Tuning an antibody against a redox-active protein from Fibrobacteraceae

The target, a C_GCAxxG_C_C redox-active protein or possibly one domain of it: MKEYAKDYHAKHLGNCAMSVAAAWLNAHQGDMSEVERFRSCGGGRAEGGLCGALYAALQYCPAQKDKITEEFRKRCNGTLCSELRPSKNHTCNDRVGVAAAILDELEESK

The starting antibody Fv: VH: QVQLVQSGAEVKKPGASVKVSCKAFGYTSTGYAIHWVRQAPGQGLEWVGWIHLRNGKTNYAQKFQGRVTMTRDTSISTAYMELSRLRSDDTAVYYCARLGFGSPDTHIWGQGTMVTVSS VL: DIQMTQSPSSVSASVGDRVTIACRASESIRIYLNWYQQRPGKAPQLLIYAASFLQSGVPSRFSGSGSGTDFTLTINSLQPEDFATYYCQQGYVSPQTFGGGTKLEIK

Backbone model:
Amino acid sequence: MKEYAKDYHAKHLGNCAMSVAAAWLNAHQGDMSEVERFRSCGGGRAEGGLCGALYAALQYCPAQKDKITEEFRKRCNGTLCSELRPSKNHTCNDRVGVAAAILDELEESK
Amino acid sequence: QVQLVQSGAEVKKPGASVKVSCKAFGYTSTGYAIHWVRQAPGQGLEWVGWIHLRNGKTNYAQKFQGRVTMTRDTSISTAYMELSRLRSDDTAVYYCARLGFGSPDTHIWGQGTMVTVSS
Amino acid sequence: DIQMTQSPSSVSASVGDRVTIACRASESIRIYLNWYQQRPGKAPQLLIYAASFLQSGVPSRFSGSGSGTDFTLTINSLQPEDFATYYCQQGYVSPQTFGGGTKLEIK
């Protein structure tokens, strides 16, 4: 999922949330039409001001919300768009990759 | 890097069954679906269905419901398509493919398997 | 199901010509359209994904455009290897349906 999400985002096919959603749907044979529900979740507009990439990951794996959130916080030094946008240590594309990588790791651990 | 290799050509009589295999090489991830697409001689591409390698979930085109069965063996990264009650109009090349969207690395086709149904 | 309609079903053209192939979806698929080239006796090969992005290794004489329901594939300055059959395919909703194909023949 990580490589797919980063490529989708790099090609400007959608925002950070759409990119993580697209990767999950592609891996699970979901309909790409569902990606569109995340169009309004970029740029800090996701529920609670969450990073869009993190928000999308939480929507697809709700049973592991706390684990995903904590792991994302560790790797990105925050969970909110307002905390992450000033950072010089990672780009939006990097955060898309982190969210998708966490989803990959959860599936590998079963 | 990723490659899909299919089983060899088959000749069958009407009423028989055929089982075609599709082995994935290059990556060991099973977190994707294998699509099956057929092409009768001189005709277009016809979607048969897909199987998800990790969970075994399937989706079949309505035309093939009740005649097609897709299975997989995750230990050898292989998908199978079985078509029963064969008719002469099932004569086609059967492709397995990893179809996706937004990434070129997800668009991989097998070489095709010719299935000939004749008396 | 979303039906994909290609036109024309065949076209005759000469080396050096410009050819345009159309694909229409029965309902909006936004940008979720792929174009494939199939040479005789070969598996289809991806040319264009997401309506307009060239696959790696595809010559720049190929281009794609469109969104929503109406899409085009354009081949500028046809080469001998371009005489093949071309298919569009939607990747928006299951089943991921193909167009009927456009056969490009040498004139």

Antibody residues carry H: for the heavy chain or L: for the light chain, and target residues have no prefix. Numbering is sequential along each chain.

The site spans helices and loops, with a largely hydrophobic patch at Tyr4, Tyr8 and Leu13 and a more polar stretch from Gln29 to Glu36. At the start, the heavy chain gathers around Gln29 and Tyr4, while the light chain reaches from Lys11 and Leu13 to Asp31, Met32 and Glu36. All structures and effects on binding here are computed predictions, not measurements.

What does L:V93R do in CDR-L3?

Result: Predicted binding is about the same, so valine stays. Both side chains rest against Asp31, and the arginine forms no salt bridge with it despite their opposite charges.

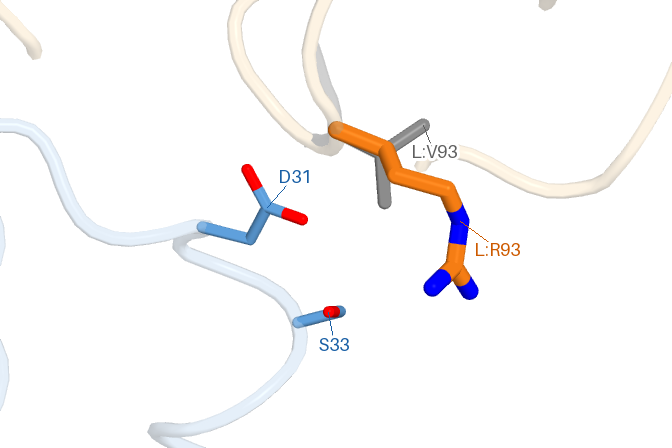
L:V93R beside Asp31 and Ser33, with the old side chain gray, the new one orange and target residues blue. Here and below, any dashes link polar atoms that lie close in one sampled model; some don't hold up in repeat predictions, and the text doesn't count them.

How does L:R30T fare in CDR-L1?

Result: It is a poorer predicted binder and is dropped. L:Arg30 lies against Glu36 and forms a salt bridge, whereas the short, neutral threonine hardly reaches it. Losing that pairing probably outweighs any relief from repulsion by nearby Arg39.

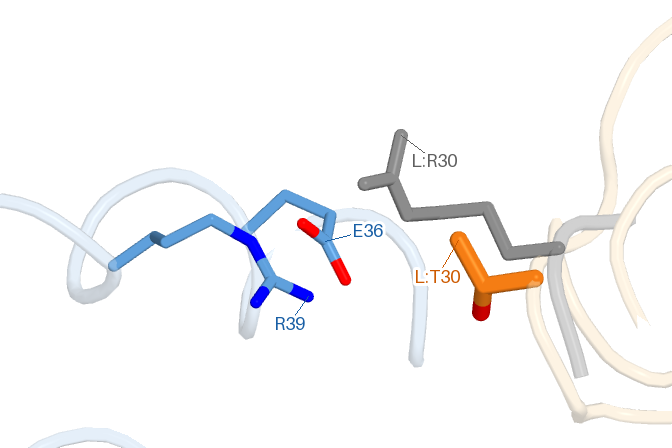
L:R30T with Glu36 and Arg39.

What about L:I31F, one position along?

Result: It comes out ahead in the prediction and becomes the best design so far. Isoleucine only grazes Leu13, but phenylalanine packs against both Leu13 and Tyr8. Covering more hydrophobic surface likely explains the gain, even though the L:Ser94 side chain loses its hydrogen bond to Asp31.

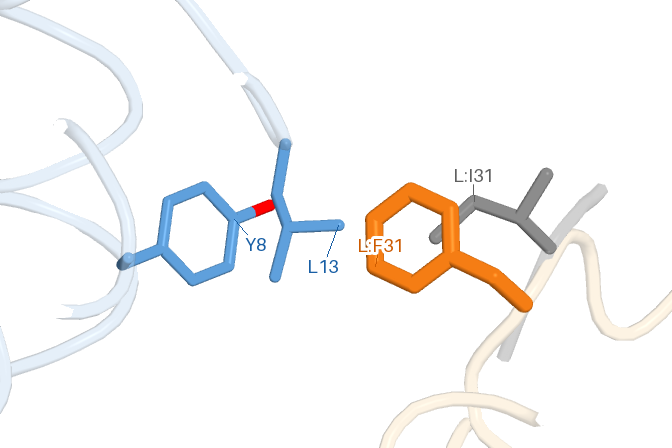
L:I31F with Tyr8 and Leu13.

What happens with H:H35L in CDR-H1?

Result: The prediction is essentially level, and histidine stays. Leucine cannot make the hydrogen bond from H:His35 to Gln29, while L:Ser94 regains its bond to Asp31. The two changes may cancel, or the histidine's bond may contribute little.

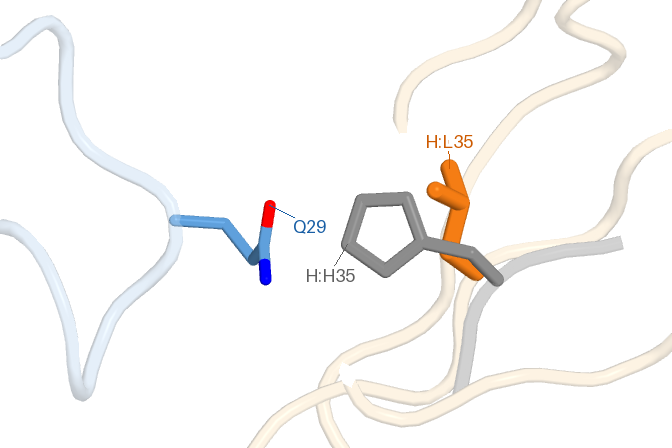
H:H35L with Gln29.

How does the design respond to L:Y32V in CDR-L1?

Result: It is predicted to bind far worse, so tyrosine stays. Valine keeps the contact with Met32 but loses the hydrogen bond to Tyr8. At Asp31, L:Val93 loses its packing and L:Ser94 gains a hydrogen bond. Tyrosine seems valuable because it spans Met32 and Tyr8.

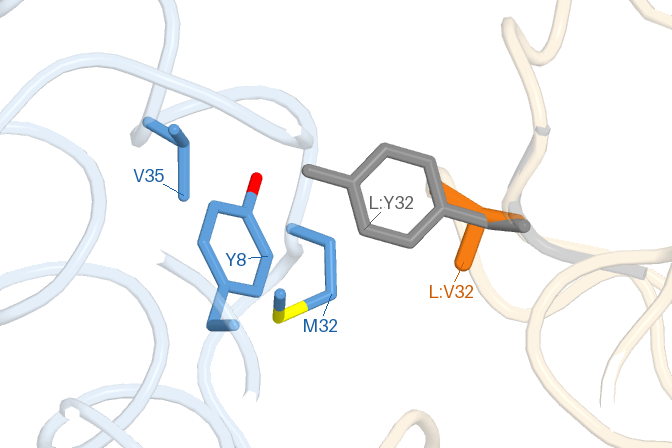
L:Y32V with Tyr8, Met32 and Val35.

What do H:G102I, L:R30K and L:Y92V do together?

Result: The trio makes a better predicted binder and is carried forward. In CDR-H3, where glycine has no steady contact, H:Ile102 nestles against Tyr4, Tyr8 and Leu13. L:Lys30 preserves the Glu36 salt bridge. L:Val92 still touches Met32 and Ser33 but keeps a backbone hydrogen bond only to Met32.

Elsewhere, L:Tyr32 gains packing against Tyr8, while hydrogen bonds from L:Tyr49 to Lys11 and from the L:Ser94 backbone to Asp31 disappear. Filling the hydrophobic patch is a plausible benefit, but this round cannot credit any single mutation.

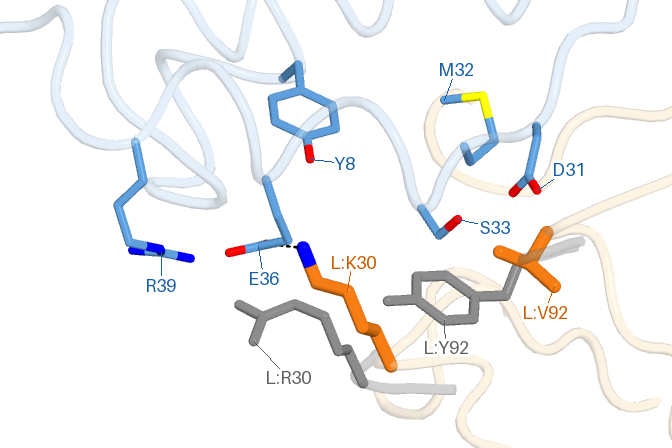
L:Y92V and L:R30K with Met32, Ser33, Glu36 and Arg39.

What comes of combining H:G31T, L:F31N and L:G91Y?

Result: The combination falls far behind in the prediction and is discarded. Beforehand, H:Gly31 just brushes Ala27, L:Gly91 just brushes Met32, and L:Phe31 covers Tyr8 and Leu13. The mutant cannot be placed reliably on the target, so there are no new contacts to explain the drop.

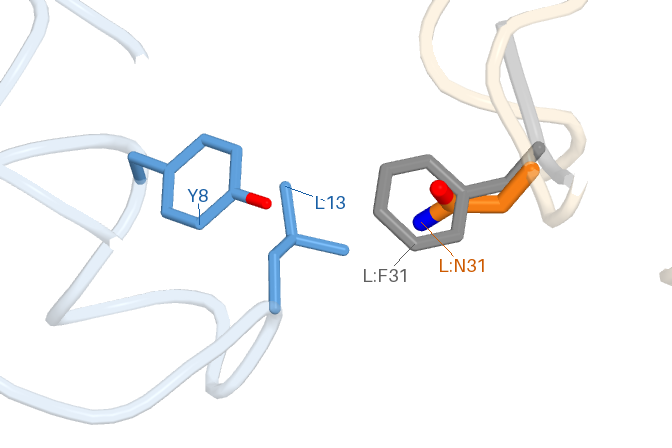
L:F31N with Tyr8 and Leu13.

What does H:W50H do in CDR-H2?

Result: This is a much poorer predicted binder, and tryptophan stays. H:Trp50 lies against Gln29, and with histidine the complex has no dependable modelled arrangement. The broad indole ring may provide support that a smaller, more polar ring cannot.

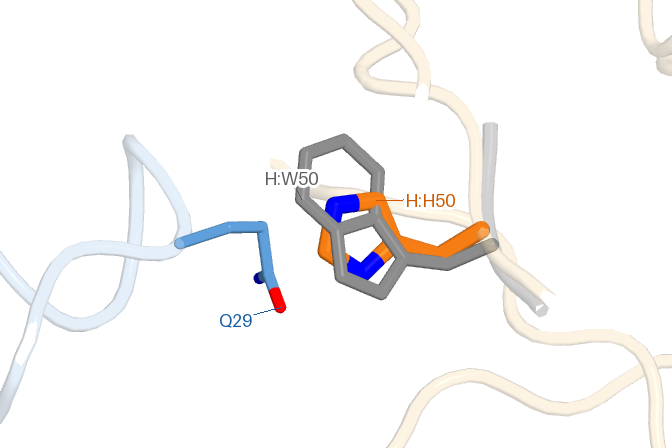
H:W50H with Gln29.

How do H:S103Y, L:Y49A and L:S94Q fare as a set?

Result: The set is predicted to bind much worse and is dropped. H:Tyr103 trades serine's hydrogen bond to Asp7 for packing against Glu3, Tyr4 and Asp7. L:Ala49 loses a faint contact with Lys11, and L:Gln94, like serine, only skims Gln29. Packing also lapses between L:Tyr32 and Tyr8 and between L:Val92 and Ser33. No one mutation can be blamed.

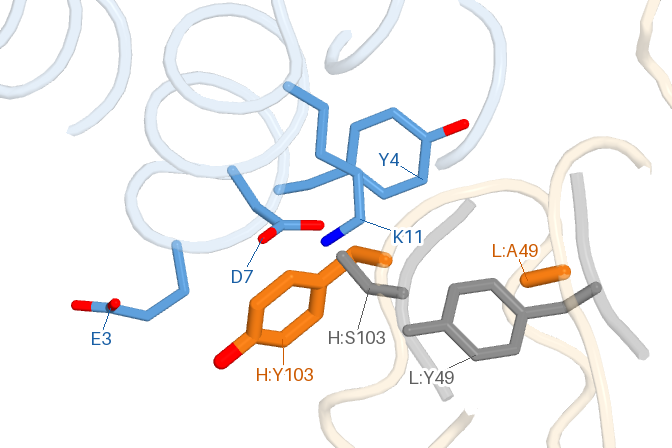
H:S103Y and L:Y49A with Glu3, Tyr4, Asp7 and Lys11.

What about H:S29F, L:F31H and L:V93R together?

Result: Predicted binding hardly moves, and none is kept. L:Arg93 adds a salt bridge to Asp31, but L:His31 holds only Leu13, giving up Tyr8. H:Phe29 loses serine's marginal contact with Glu108, and L:Val92 stops packing against Met32. Gains and losses may balance.

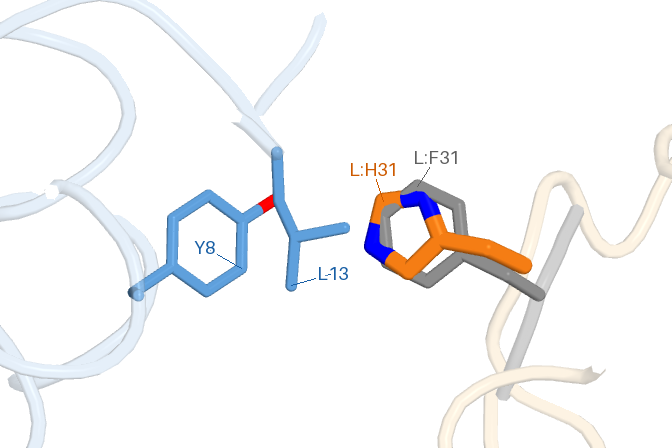
L:F31H with Tyr8 and Leu13.

What does L:V93R do alone on the best design so far?

Result: It is predicted to bind better and is kept. Arginine retains valine's packing against Asp31 and adds the salt bridge, although L:Val92 no longer packs against Met32 or Ser33. The same mutation makes no bridge and no gain in the first round, so its value appears to depend on the surrounding residues.

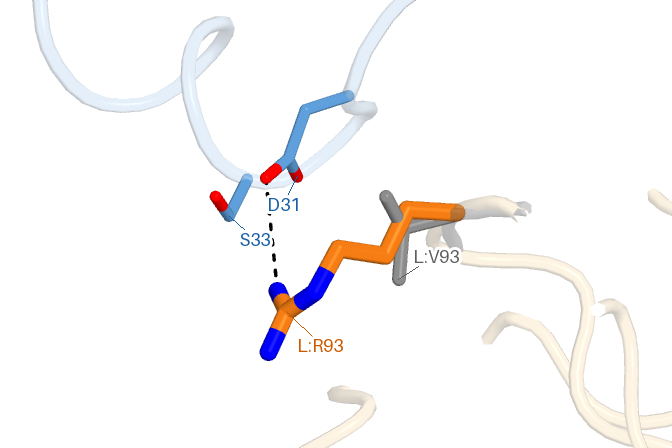
L:V93R with Asp31 and Ser33.

How does H:G31I fare in CDR-H1?

Result: It roughly ties in the prediction, so glycine stays. Glycine brushes Ala27, while isoleucine finds no steady partner. Neighbouring H:Tyr32 picks up contact with Ala27 and a hydrogen bond to the Met1 backbone, without evident benefit.

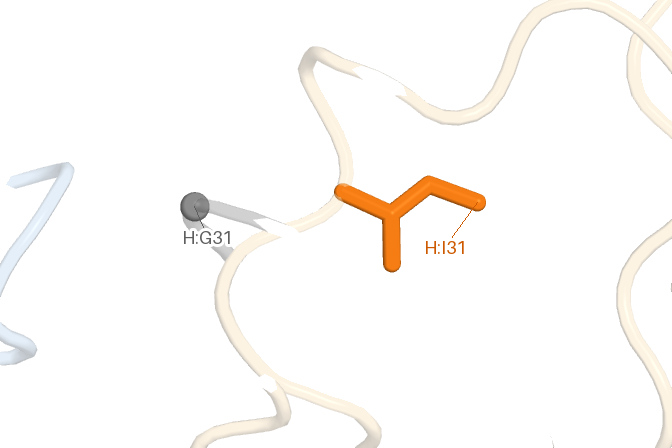
H:G31I, with the old binder laid onto the new pose and no target residue close enough to draw.

What happens when L:V92Y restores the original tyrosine?

Result: The design comes out behind in the prediction, and valine stays. Tyrosine recovers packing against Met32 and Ser33 and the backbone bond to Ser33. L:Ser94 also bonds to Asp31 again, and H:His52 meets Gln29. However, the salt bridge from L:Lys30 to Glu36 goes, as do hydrogen bonds from H:His35 to Gln29 and H:Ser103 to Asp7. The larger ring may fit locally at the expense of other contacts.

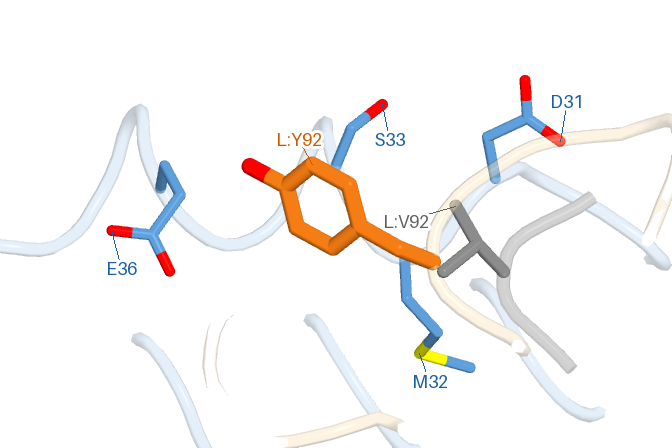
L:V92Y with Asp31, Met32, Ser33 and Glu36.

What does the framework mutation L:Y49W do?

Result: It gives a poorer predicted binder and is set aside. Either ring lies against Lys11, but H:Ser103 loses its bond to Asp7 and L:Tyr32 its packing against Tyr8, while H:Arg54 gains packing against Glu107. The extra bulk may shift the interface.

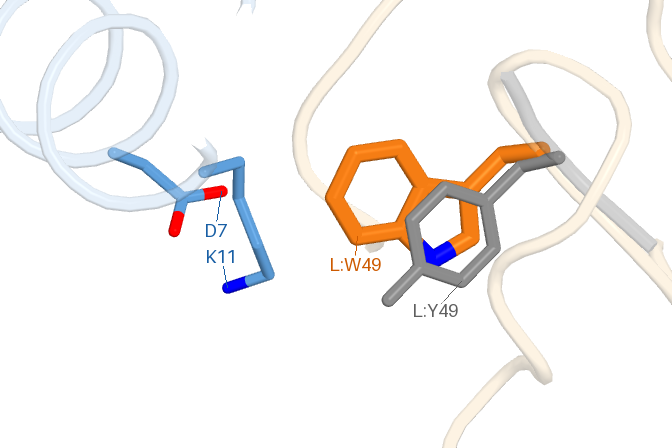
L:Y49W with Asp7 and Lys11.

How about H:R54H in CDR-H2?

Result: The mutant is predicted to bind worse, so arginine stays. H:Arg54 forms a salt bridge with Glu107, which the shorter, mostly uncharged histidine scarcely reaches. That lost pairing is the likely cause.

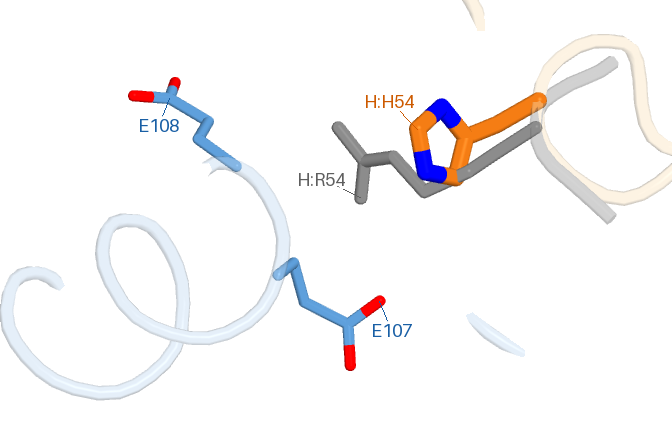
H:R54H with Glu107 and Glu108.

What does L:F53W change in CDR-L2?

Result: The two designs are about even in the prediction, and phenylalanine stays. Both rings sit against Lys11, and the larger one adds no new contact.

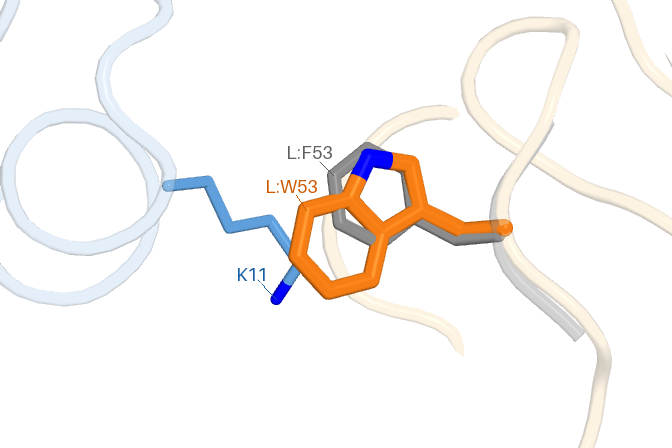
L:F53W with Lys11.

What follows from H:H52Y, L:F53Y and L:G91R together?

Result: They make a far poorer predicted binder and are dropped. H:Tyr52 exchanges histidine's hydrogen bond to the Ala27 backbone for one to Glu107, plus contact with His28. L:Tyr53 adds a bond to the Lys11 backbone, and L:Arg91 only grazes Asn26 and Met32, little more than glycine does.

H:Arg54 also engages Glu107 more closely, but H:Ile102 loses Leu13, H:Ser103 its bond to Asp7, and L:Tyr32 its packing against Tyr8. These losses may outweigh the new bonds, though the responsible mutation is unclear.

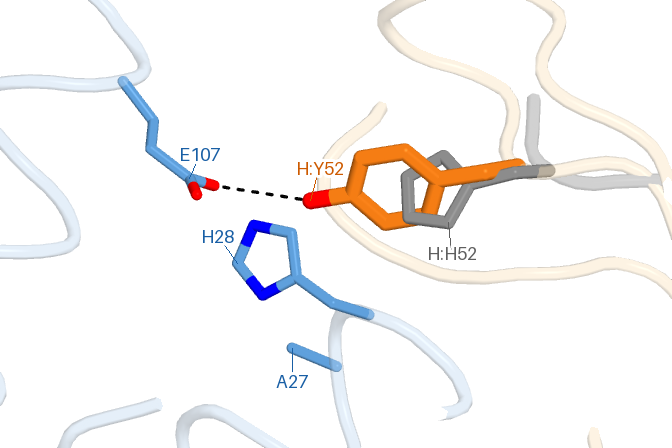
H:H52Y with Ala27, His28 and Glu107.

How do H:H52L, L:F31W and L:Y49E fare in combination?

Result: The design lands far behind in the prediction and is not kept. H:Leu52 swaps the Ala27 bond for packing against His28, and L:Trp31 still covers Tyr8 and Leu13. L:Glu49 replaces packing against Lys11 with a salt bridge but puts negative charge near Asp7. H:Ile102 now touches Asp7, while H:Ser103 loses its bond there and L:Tyr32 its packing against Tyr8. Repulsion may contribute, but the three effects cannot be separated.

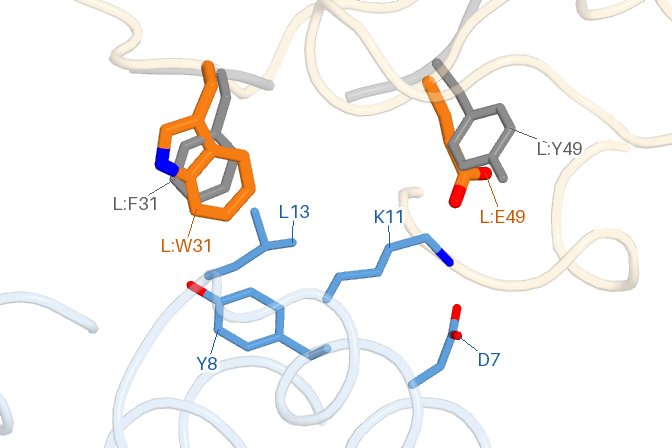
L:F31W and L:Y49E with Asp7, Tyr8, Lys11 and Leu13.

The best design overall comes from round 11 and carries H:G102I, L:R30K, L:I31F, L:Y92V and L:V93R. It is predicted to bind far better than the start, with a confidently modelled interface.

Its sequence: VH: QVQLVQSGAEVKKPGASVKVSCKAFGYTSTGYAIHWVRQAPGQGLEWVGWIHLRNGKTNYAQKFQGRVTMTRDTSISTAYMELSRLRSDDTAVYYCARLGFISPDTHIWGQGTMVTVSS VL: DIQMTQSPSSVSASVGDRVTIACRASESIKFYLNWYQQRPGKAPQLLIYAASFLQSGVPSRFSGSGSGTDFTLTINSLQPEDFATYYCQQGVRSPQTFGGGTKLEIK

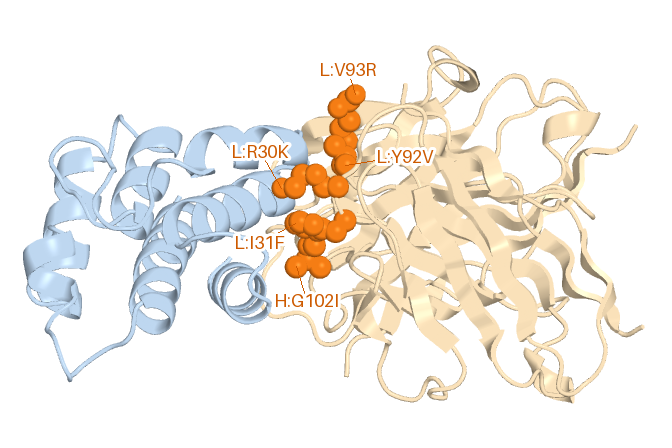
The whole final complex, with the target pale blue, the binder pale orange and side chains that differ from the start as orange spheres.

Against this target, the predictions favor hydrophobic cover for Tyr4, Tyr8 and Leu13. Single mutations support L:Phe31 and L:Tyr32, the latter also hydrogen bonding to Tyr8, while the evidence for H:Ile102 comes only from a combination. They also favor long, positive side chains facing the acidic residues: lysine or arginine at L:30 for Glu36, H:Arg54 for Glu107, and L:Arg93 where it can bridge to Asp31.

Around these, the preferred residues are a broad tryptophan at H:50 against Gln29, tyrosine at L:49 against Lys11, and a compact valine at L:92 whose backbone bonds to Met32. The predictions argue against shrinking L:Tyr32 or H:Trp50, or enlarging L:Tyr49 or L:Val92. Replacing H:His52 or putting a large residue at L:91 looks risky too, though neither is tested alone. Several poorer designs lose both the bond from H:Ser103 to Asp7 and the packing of L:Tyr32 against Tyr8, so the predictions favor additions that leave those contacts intact.